Target, the ACB domain of acyl-CoA-binding domain-containing protein 4 from Oryza sativa subsp. japonica: LDEEFSAASAFVAASAASGTSVPEQAQLQLYGLYKIATEGPCTAPQPSALKLKARAKWNAWHKLGAMPTEEAMQKYITVVDELFPNWSM

Starting nanobody, numbered sequentially along the chain: QVQLQESGGGLVQAGGSLRLSCAASGSISSHLSMGWYRQAPGKEREFVAAILSDGYTGYADSVKGRFTISRDNAKNTVYLQMNSLKPEDTAVYYCAVIYVFDDEDSYWGQGTQVTVSS

Predicted starting complex, target first:
Amino acid sequence: LDEEFSAASAFVAASAASGTSVPEQAQLQLYGLYKIATEGPCTAPQPSALKLKARAKWNAWHKLGAMPTEEAMQKYITVVDELFPNWSM
Amino acid sequence: QVQLQESGGGLVQAGGSLRLSCAASGSISSHLSMGWYRQAPGKEREFVAAILSDGYTGYADSVKGRFTISRDNAKNTVYLQMNSLKPEDTAVYYCAVIYVFDDEDSYWGQGTQVTVSS
Repeated sequence: LDEEFSAASAFVAASAASGTSVPEQAQLQLYGLYKIATEGPCTAPQPSALKLKARAKWNAWHKLGAMPTEEAMQKYITVVDELFPNWSM
Repeated sequence: QVQLQESGGGLVQAGGSLRLSCAASGSISSHLSMGWYRQAPGKEREFVAAILSDGYTGYADSVKGRFTISRDNAKNTVYLQMNSLKPEDTAVYYCAVIYVFDDEDSYWGQGTQVTVSS
């Protein structure tokens, strides 16, 4: 599971660097799942309403609550499979 | 490319209400993050309210409890319900699309004038 998650997250990072377009809702979902998988439940303070981009990222993480690390890793991989069906090839 | 059209502005007495609308068209994914900003004469444009792609809503302190942002089922139109209006709310109100993971500026509408008389 950890190896698959690491490969999926590396692929997503490489795709972003190459300018591949992903719907923002999917990007927020991947961001929140990545944060749970790597850092656990959100303990960071809520950003100011004026910092909309930071607030959106925080909300994507915070709304996942206490999701277990392994569940977040599996969901992350599932989303990557849906976005990039051949990513692991 | 997104195109934004604001409507619903006008003249209203203090204590009154207005509802602004912003319709988005063009190359649109569902559940855009959208917001309202305003600019009074001689002042910098300031944030008013936003509804993010995940449904989160945020408000400037000056409008909390008086303004409500919402989005219709089509997901391409956002509304700003403005209650208990004050002369200080007088401004041009701009709708914007907010791209969370993009460093470029959001798309802006042409603006709609809101004037609150005492």

All structures and binding effects here are model predictions, and experiments might show something different.

## Candidate 1

Changing the nanobody's Asp54 to Glu in CDR2, with Val100 to Phe, Phe101 to His and Asp102 to Glu in CDR3, was predicted to diminish binding. Neither this candidate nor the starting design docked convincingly, so contacts could not explain the difference.

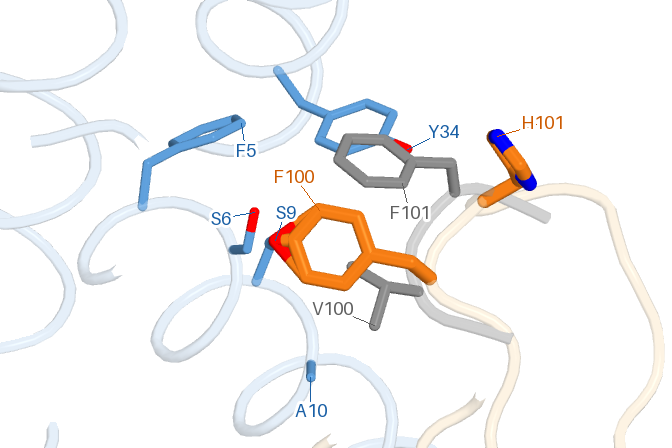
Val100 to Phe and Phe101 to His near target Phe5, Ser6 and Tyr34, with the old binder overlaid on the new pose (old side chains gray, new ones orange, target residues blue). Here and below, any dashes link polar atoms that lie close in one sampled model; a bond that most other predictions lack is treated as absent in the text.

## Candidate 2

Ser53 to Tyr in CDR2 and Phe101 to Gln in CDR3 together diminished predicted binding. Again there was no reliable pose to interpret, and the starting design remained the parent sequence.

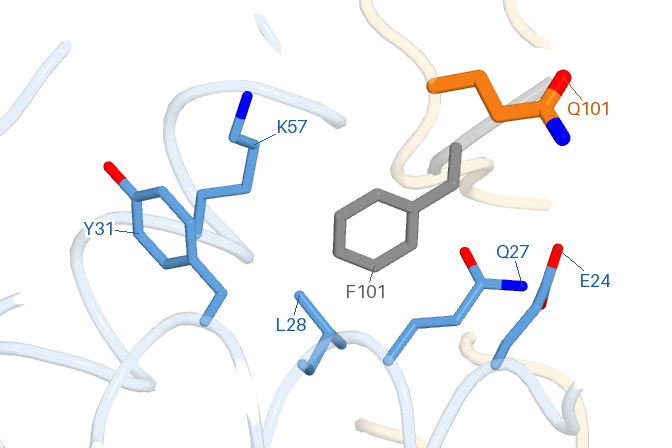
Phe101 to Gln beside target Gln27, Leu28, Tyr31 and Lys57.

## Candidate 3

Tyr56 to Glu, a single CDR2 change, was predicted to boost binding. A credible pose emerged, with the new glutamate just grazing the target's Asn59. That contact seemed too light to explain the gain, although an acid may have suited the positive charge of the target's neighboring Arg55. This candidate became the parent sequence.

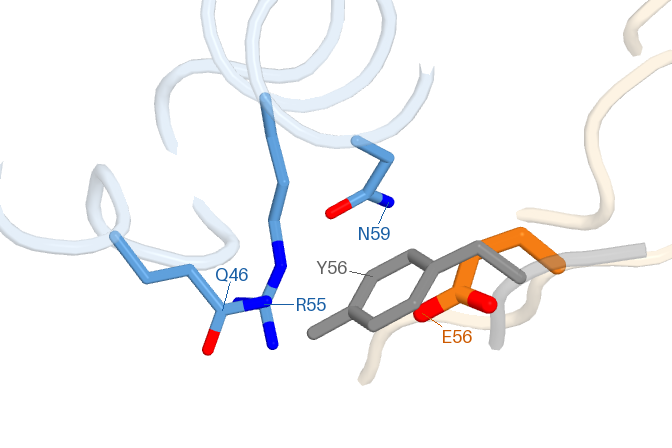
Tyr56 to Glu with target Gln46, Arg55 and Asn59.

## Candidate 4

Leu52 to Lys, Asp54 to Asn and Glu56 to Gln in CDR2, plus Ile98 to Asn in CDR3, were predicted to diminish binding sharply. The nanobody's Leu52 had rested on target Ala56, and Ile98 on target Leu52 and Lys53, while the two acids had made only glancing contacts. The pose became uncertain, perhaps because nonpolar packing was lost and the binder grew more positive opposite a lysine-rich helix.

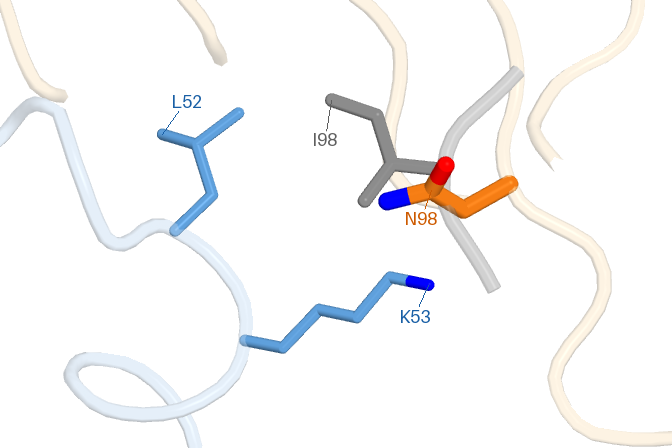
Ile98 to Asn, overlaid on the parent's pose beside target Leu52 and Lys53.

## Candidate 5

With Ile98 to Arg and Val100 to Gln in CDR3, predicted binding diminished greatly. Besides the packing made by Ile98, the parent had set Val100 among the target's Glu24, Lys53, Ala56 and Lys57, with a backbone hydrogen bond to Glu24. No dependable pose remained. Charged residues like these have nonpolar stems, which probably favored the branched hydrocarbons over longer polar replacements.

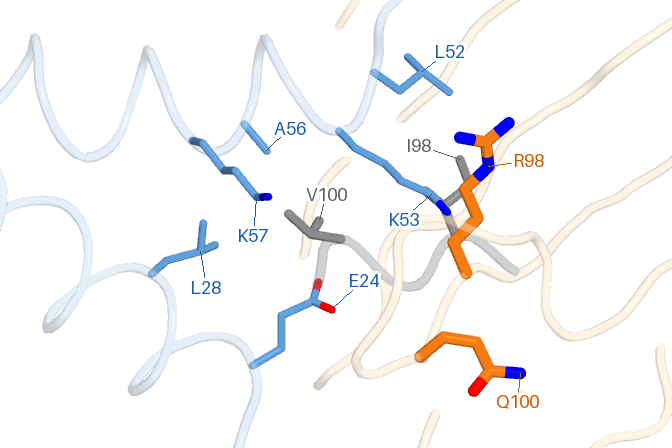
Ile98 to Arg and Val100 to Gln, overlaid on the parent's pose among target Glu24, Leu52, Lys53, Ala56 and Lys57.

## Candidate 6

Val100 to Ala alone was predicted to diminish binding severely. Trimming two carbons from the side chain was enough to leave the docking unresolved. Alanine can still form backbone hydrogen bonds, so the likely loss was the bulk that had filled the space between target Glu24 and the helix carrying Ala56.

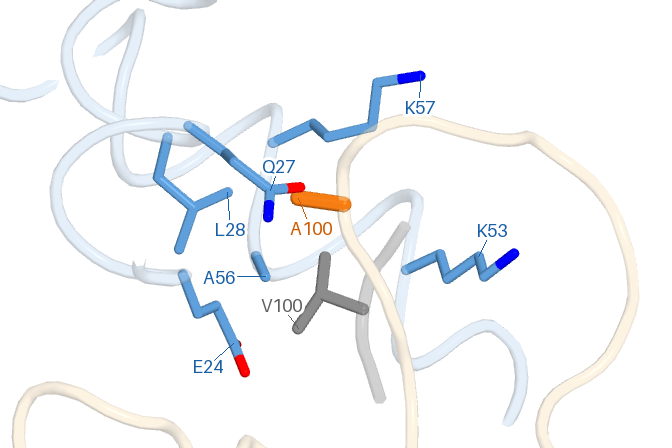
Val100 to Ala among target Glu24, Lys53, Ala56 and Lys57.

## Candidate 7

Val100 to Glu also greatly diminished predicted binding. Although the valine had lain against target Lys53 and Lys57, an acid there gave no credible pose. Its charge would probably have been partly buried and close to target Glu24, suggesting that this site called for nonpolar packing.

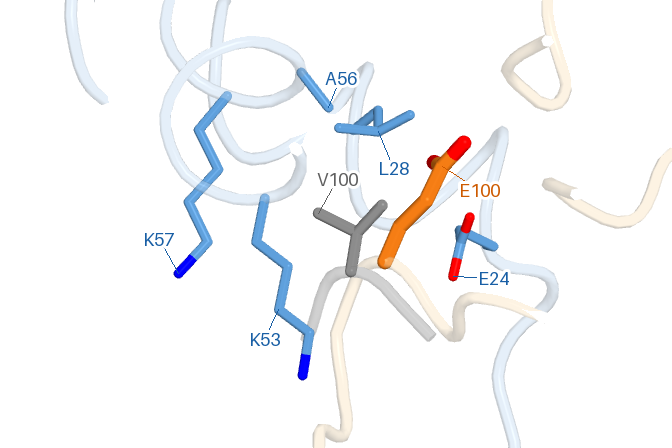
Val100 to Glu, overlaid on the parent's pose near target Glu24, Lys53, Ala56 and Lys57.

## Candidate 8

Asp54 to His in CDR2, combined with Tyr99 to Arg, Val100 to Tyr and Phe101 to Asn in CDR3, was predicted to diminish binding heavily. In the parent, Asp54 had brushed target Gln25, the Tyr99 backbone had hydrogen-bonded to target Lys53, and Phe101 had lain against target Gln27, Leu28, Tyr31 and Lys57. The candidate lacked a reliable pose. Losing that ring and crowding the valine's site were both plausible causes, but they could not be separated.

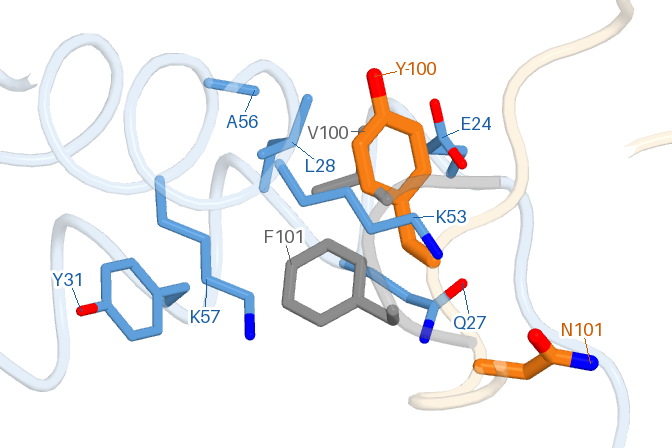
Val100 to Tyr and Phe101 to Asn, overlaid on the parent's pose with target Glu24, Leu28, Tyr31 and Lys57.

## Candidate 9

The CDR2 change Glu56 to Phe diminished predicted binding. The light contact with target Asn59 gave way to an uncertain pose, as with the original tyrosine. Two aromatic residues had now fared worse than glutamate, consistent with a preference for an acid near target Arg55.

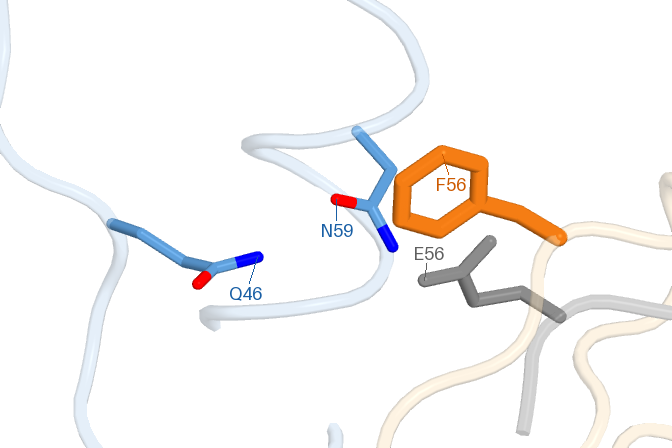
Glu56 to Phe near target Gln46 and Asn59.

## Candidate 10

Pairing Tyr99 to Gly with Val100 to Ile in CDR3 was predicted to diminish binding. These positions had supplied backbone hydrogen bonds to target Lys53 and Glu24, along with the valine's packing, and the docking was no longer trustworthy. Isoleucine is chemically close to valine, whereas glycine may have loosened the loop, though neither change was tested alone.

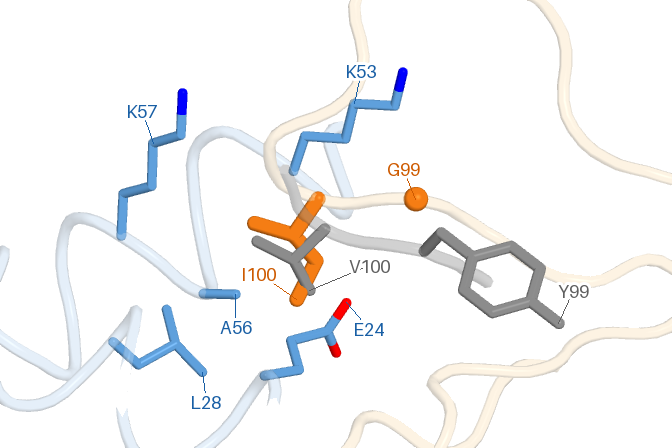
Tyr99 to Gly and Val100 to Ile, with target Glu24, Lys53, Ala56 and Lys57.

## Candidate 11

Glu104 to Asn in CDR3 left predicted binding essentially unchanged. The glutamate had only skimmed target Lys53, and the asparagine made no lasting contact, so this charge appeared dispensable. Candidate 3 remained the parent sequence.

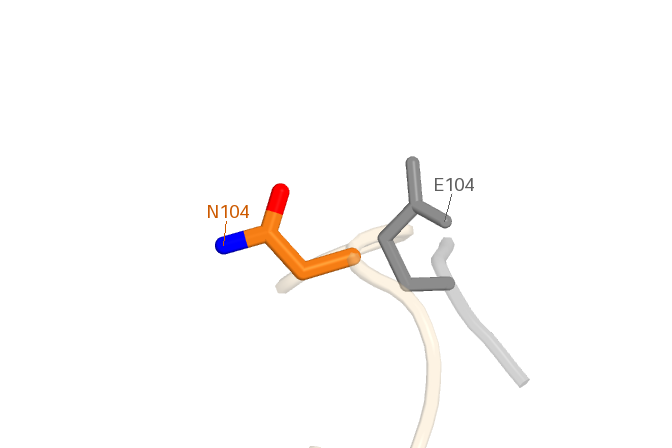
Glu104 to Asn, with no target residue near enough to be drawn.

## Candidate 12

His31 to Phe in CDR1 and Ala50 to Leu in CDR2 were together predicted to diminish binding. His31 had made no consistent contact, while Ala50 had sat against the target's Leu52. The pose became doubtful, possibly because a leucine overfilled that spot, although the phenylalanine could also have been responsible.

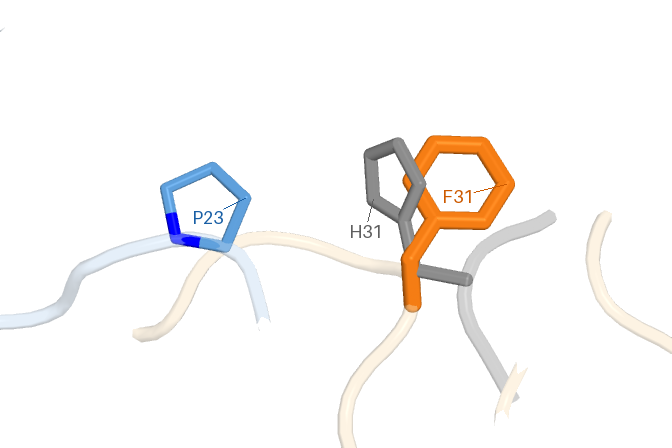
His31 to Phe near target Pro23.

## Candidate 13

His31 to Asn and Leu32 to Asn in CDR1, with Val100 to Ile and Asp103 to Glu in CDR3, were predicted to boost binding. Neither CDR1 position had engaged the target before. Now Asn31 rested on target Pro23 and formed a backbone-to-backbone hydrogen bond with Glu24, which Asn32 also grazed. Ile100 kept the valine's four packing partners but not its hydrogen bond, and Glu103 stayed in light contact with target Lys53.

The nanobody's Ser33 and Ser53 also gained backbone hydrogen bonds to Glu24, while Phe47 lost its packing on target Leu50, and Ile98 on target Lys53. The polar network around Glu24 may have outweighed those losses. All four changes entered the parent sequence, and the tolerance of Ile100 pointed to the glycine as the likelier problem in candidate 10.

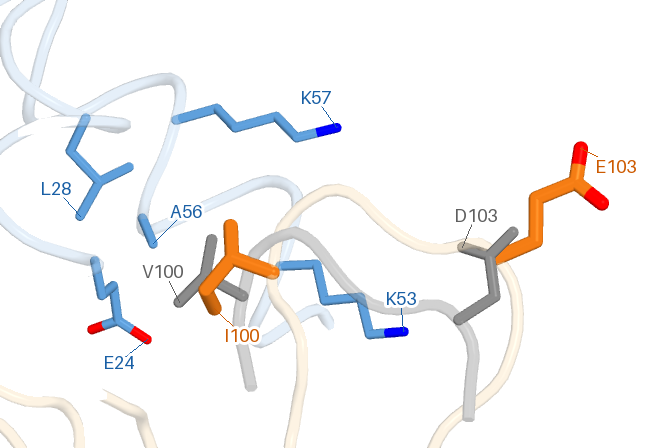
Val100 to Ile and Asp103 to Glu with target Glu24, Lys53, Ala56 and Lys57.

## Candidate 14

Predicted binding was boosted by Ser29 to His in CDR1 together with Ser106 to Asp in CDR3. Neither serine had made a stable contact. The larger histidine lay along the target's Ser21, Val22 and Pro23 and hydrogen-bonded to Ser21, while Asp106 took over a salt bridge to target Lys53 from the nanobody's Asp105.

Asn31 lost its contacts with Pro23 and Glu24, but Phe47 regained target Leu50 and the nanobody's Ser53 packed against target Gln25. Since the salt bridge was an exchange, the histidine's reach may have mattered more, though it was not isolated. Both changes were carried forward.

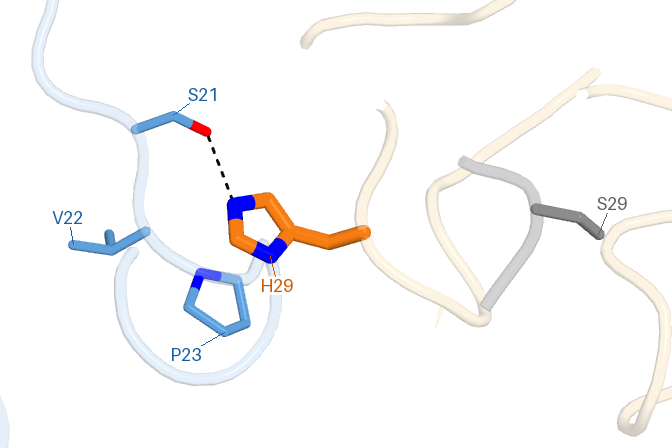
Ser29 to His beside target Ser21, Val22 and Pro23, with the old binder overlaid on the new pose.

## Candidate 15

His29 to Leu, Asn32 to Phe and Ser33 to Tyr in CDR1, plus Tyr59 to Leu in CDR2, were predicted to diminish binding markedly. His29 had hydrogen-bonded to target Ser21, and Ser33 to target Glu24 through both backbone and side chain. Asn32 and Tyr59 had only brushed target Glu24 and Leu50, respectively. No convincing pose survived, plausibly because greasier, bulkier residues disrupted a close polar fit.

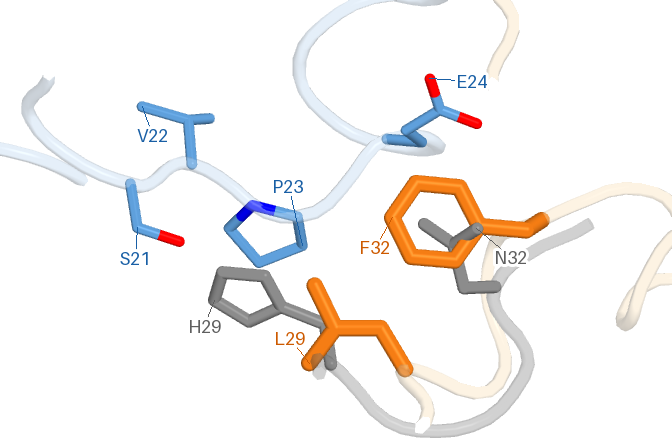
His29 to Leu and Asn32 to Phe near target Ser21, Val22, Pro23 and Glu24.

## Candidate 16

Gly58 to Ala in CDR2 and Tyr99 to Val in CDR3 were predicted to boost binding greatly. Ala58 packed against target Ala49, where glycine had made no lasting contact, and Val99 preserved the backbone hydrogen bond to target Lys53. The nanobody's Ser53 gained a hydrogen bond to target Gln25 and lost its backbone bond to Glu24. These modest shifts did not fully explain so large a gain, and both residues may also have steadied their loops. The pair was kept.

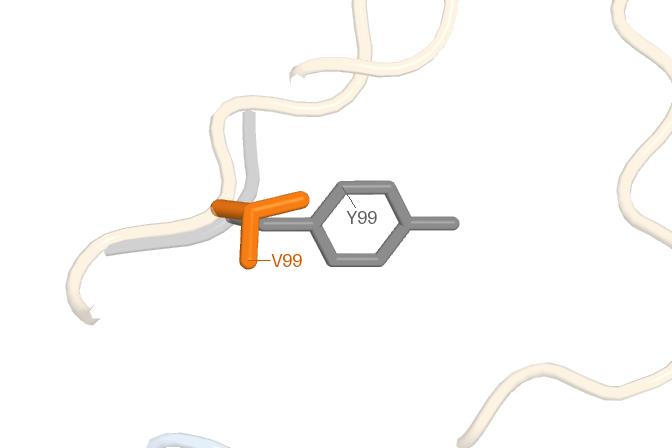
Tyr99 to Val, with no target residue close enough to be shown.

## The resulting design

Candidate 16 was the best overall, with a confidently modelled interface and far stronger predicted binding than the starting design.

Its sequence: QVQLQESGGGLVQAGGSLRLSCAASGSIHSNNSMGWYRQAPGKEREFVAAILSDGETAYADSVKGRFTISRDNAKNTVYLQMNSLKPEDTAVYYCAVIVIFDEEDDYWGQGTQVTVSS

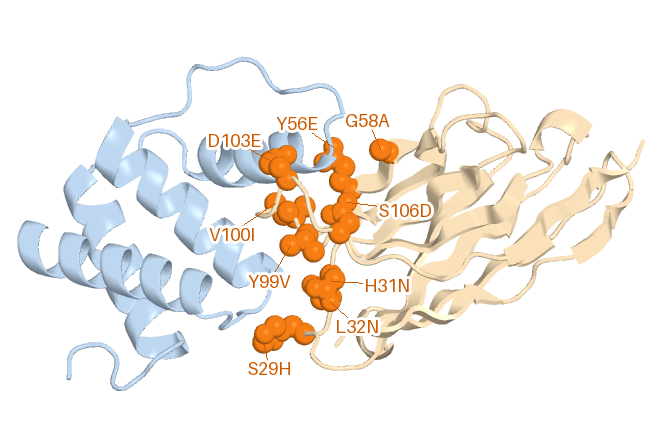
The final complex, with the target pale blue, the binder pale orange and side chains that differ from the start as orange spheres.

## What the predictions favored

The predictions favored a nonpolar CDR3 core. Binder position 100 suited valine or isoleucine, packed among target Glu24, Lys53, Ala56 and Lys57. Beside it, Phe101 covered target Gln27, Leu28, Tyr31 and Lys57, and Ile98 lay against Lys53. Position 99 bonded to Lys53 through its backbone and did not need an aromatic ring.

Around that core, the best model paired binder acids with target bases: Glu56 with Arg55, Glu103 with Lys57, and Asp106 with Lys53. The binder's polar His29, Ser33 and Ser53 hydrogen-bonded along the target's Ser21 to Gln25 stretch. Its Phe47, Ala50 and Ala58 supplied nonpolar packing on target Ala49, Leu50 and Leu52.

The clearest things to avoid, from single changes, were alanine or glutamate at binder position 100 and aromatic residues at 56. Combined changes also argued, less directly, against polar replacements for Ile98 or Phe101, glycine at 99, and bulky residues at 33, 50 or 100.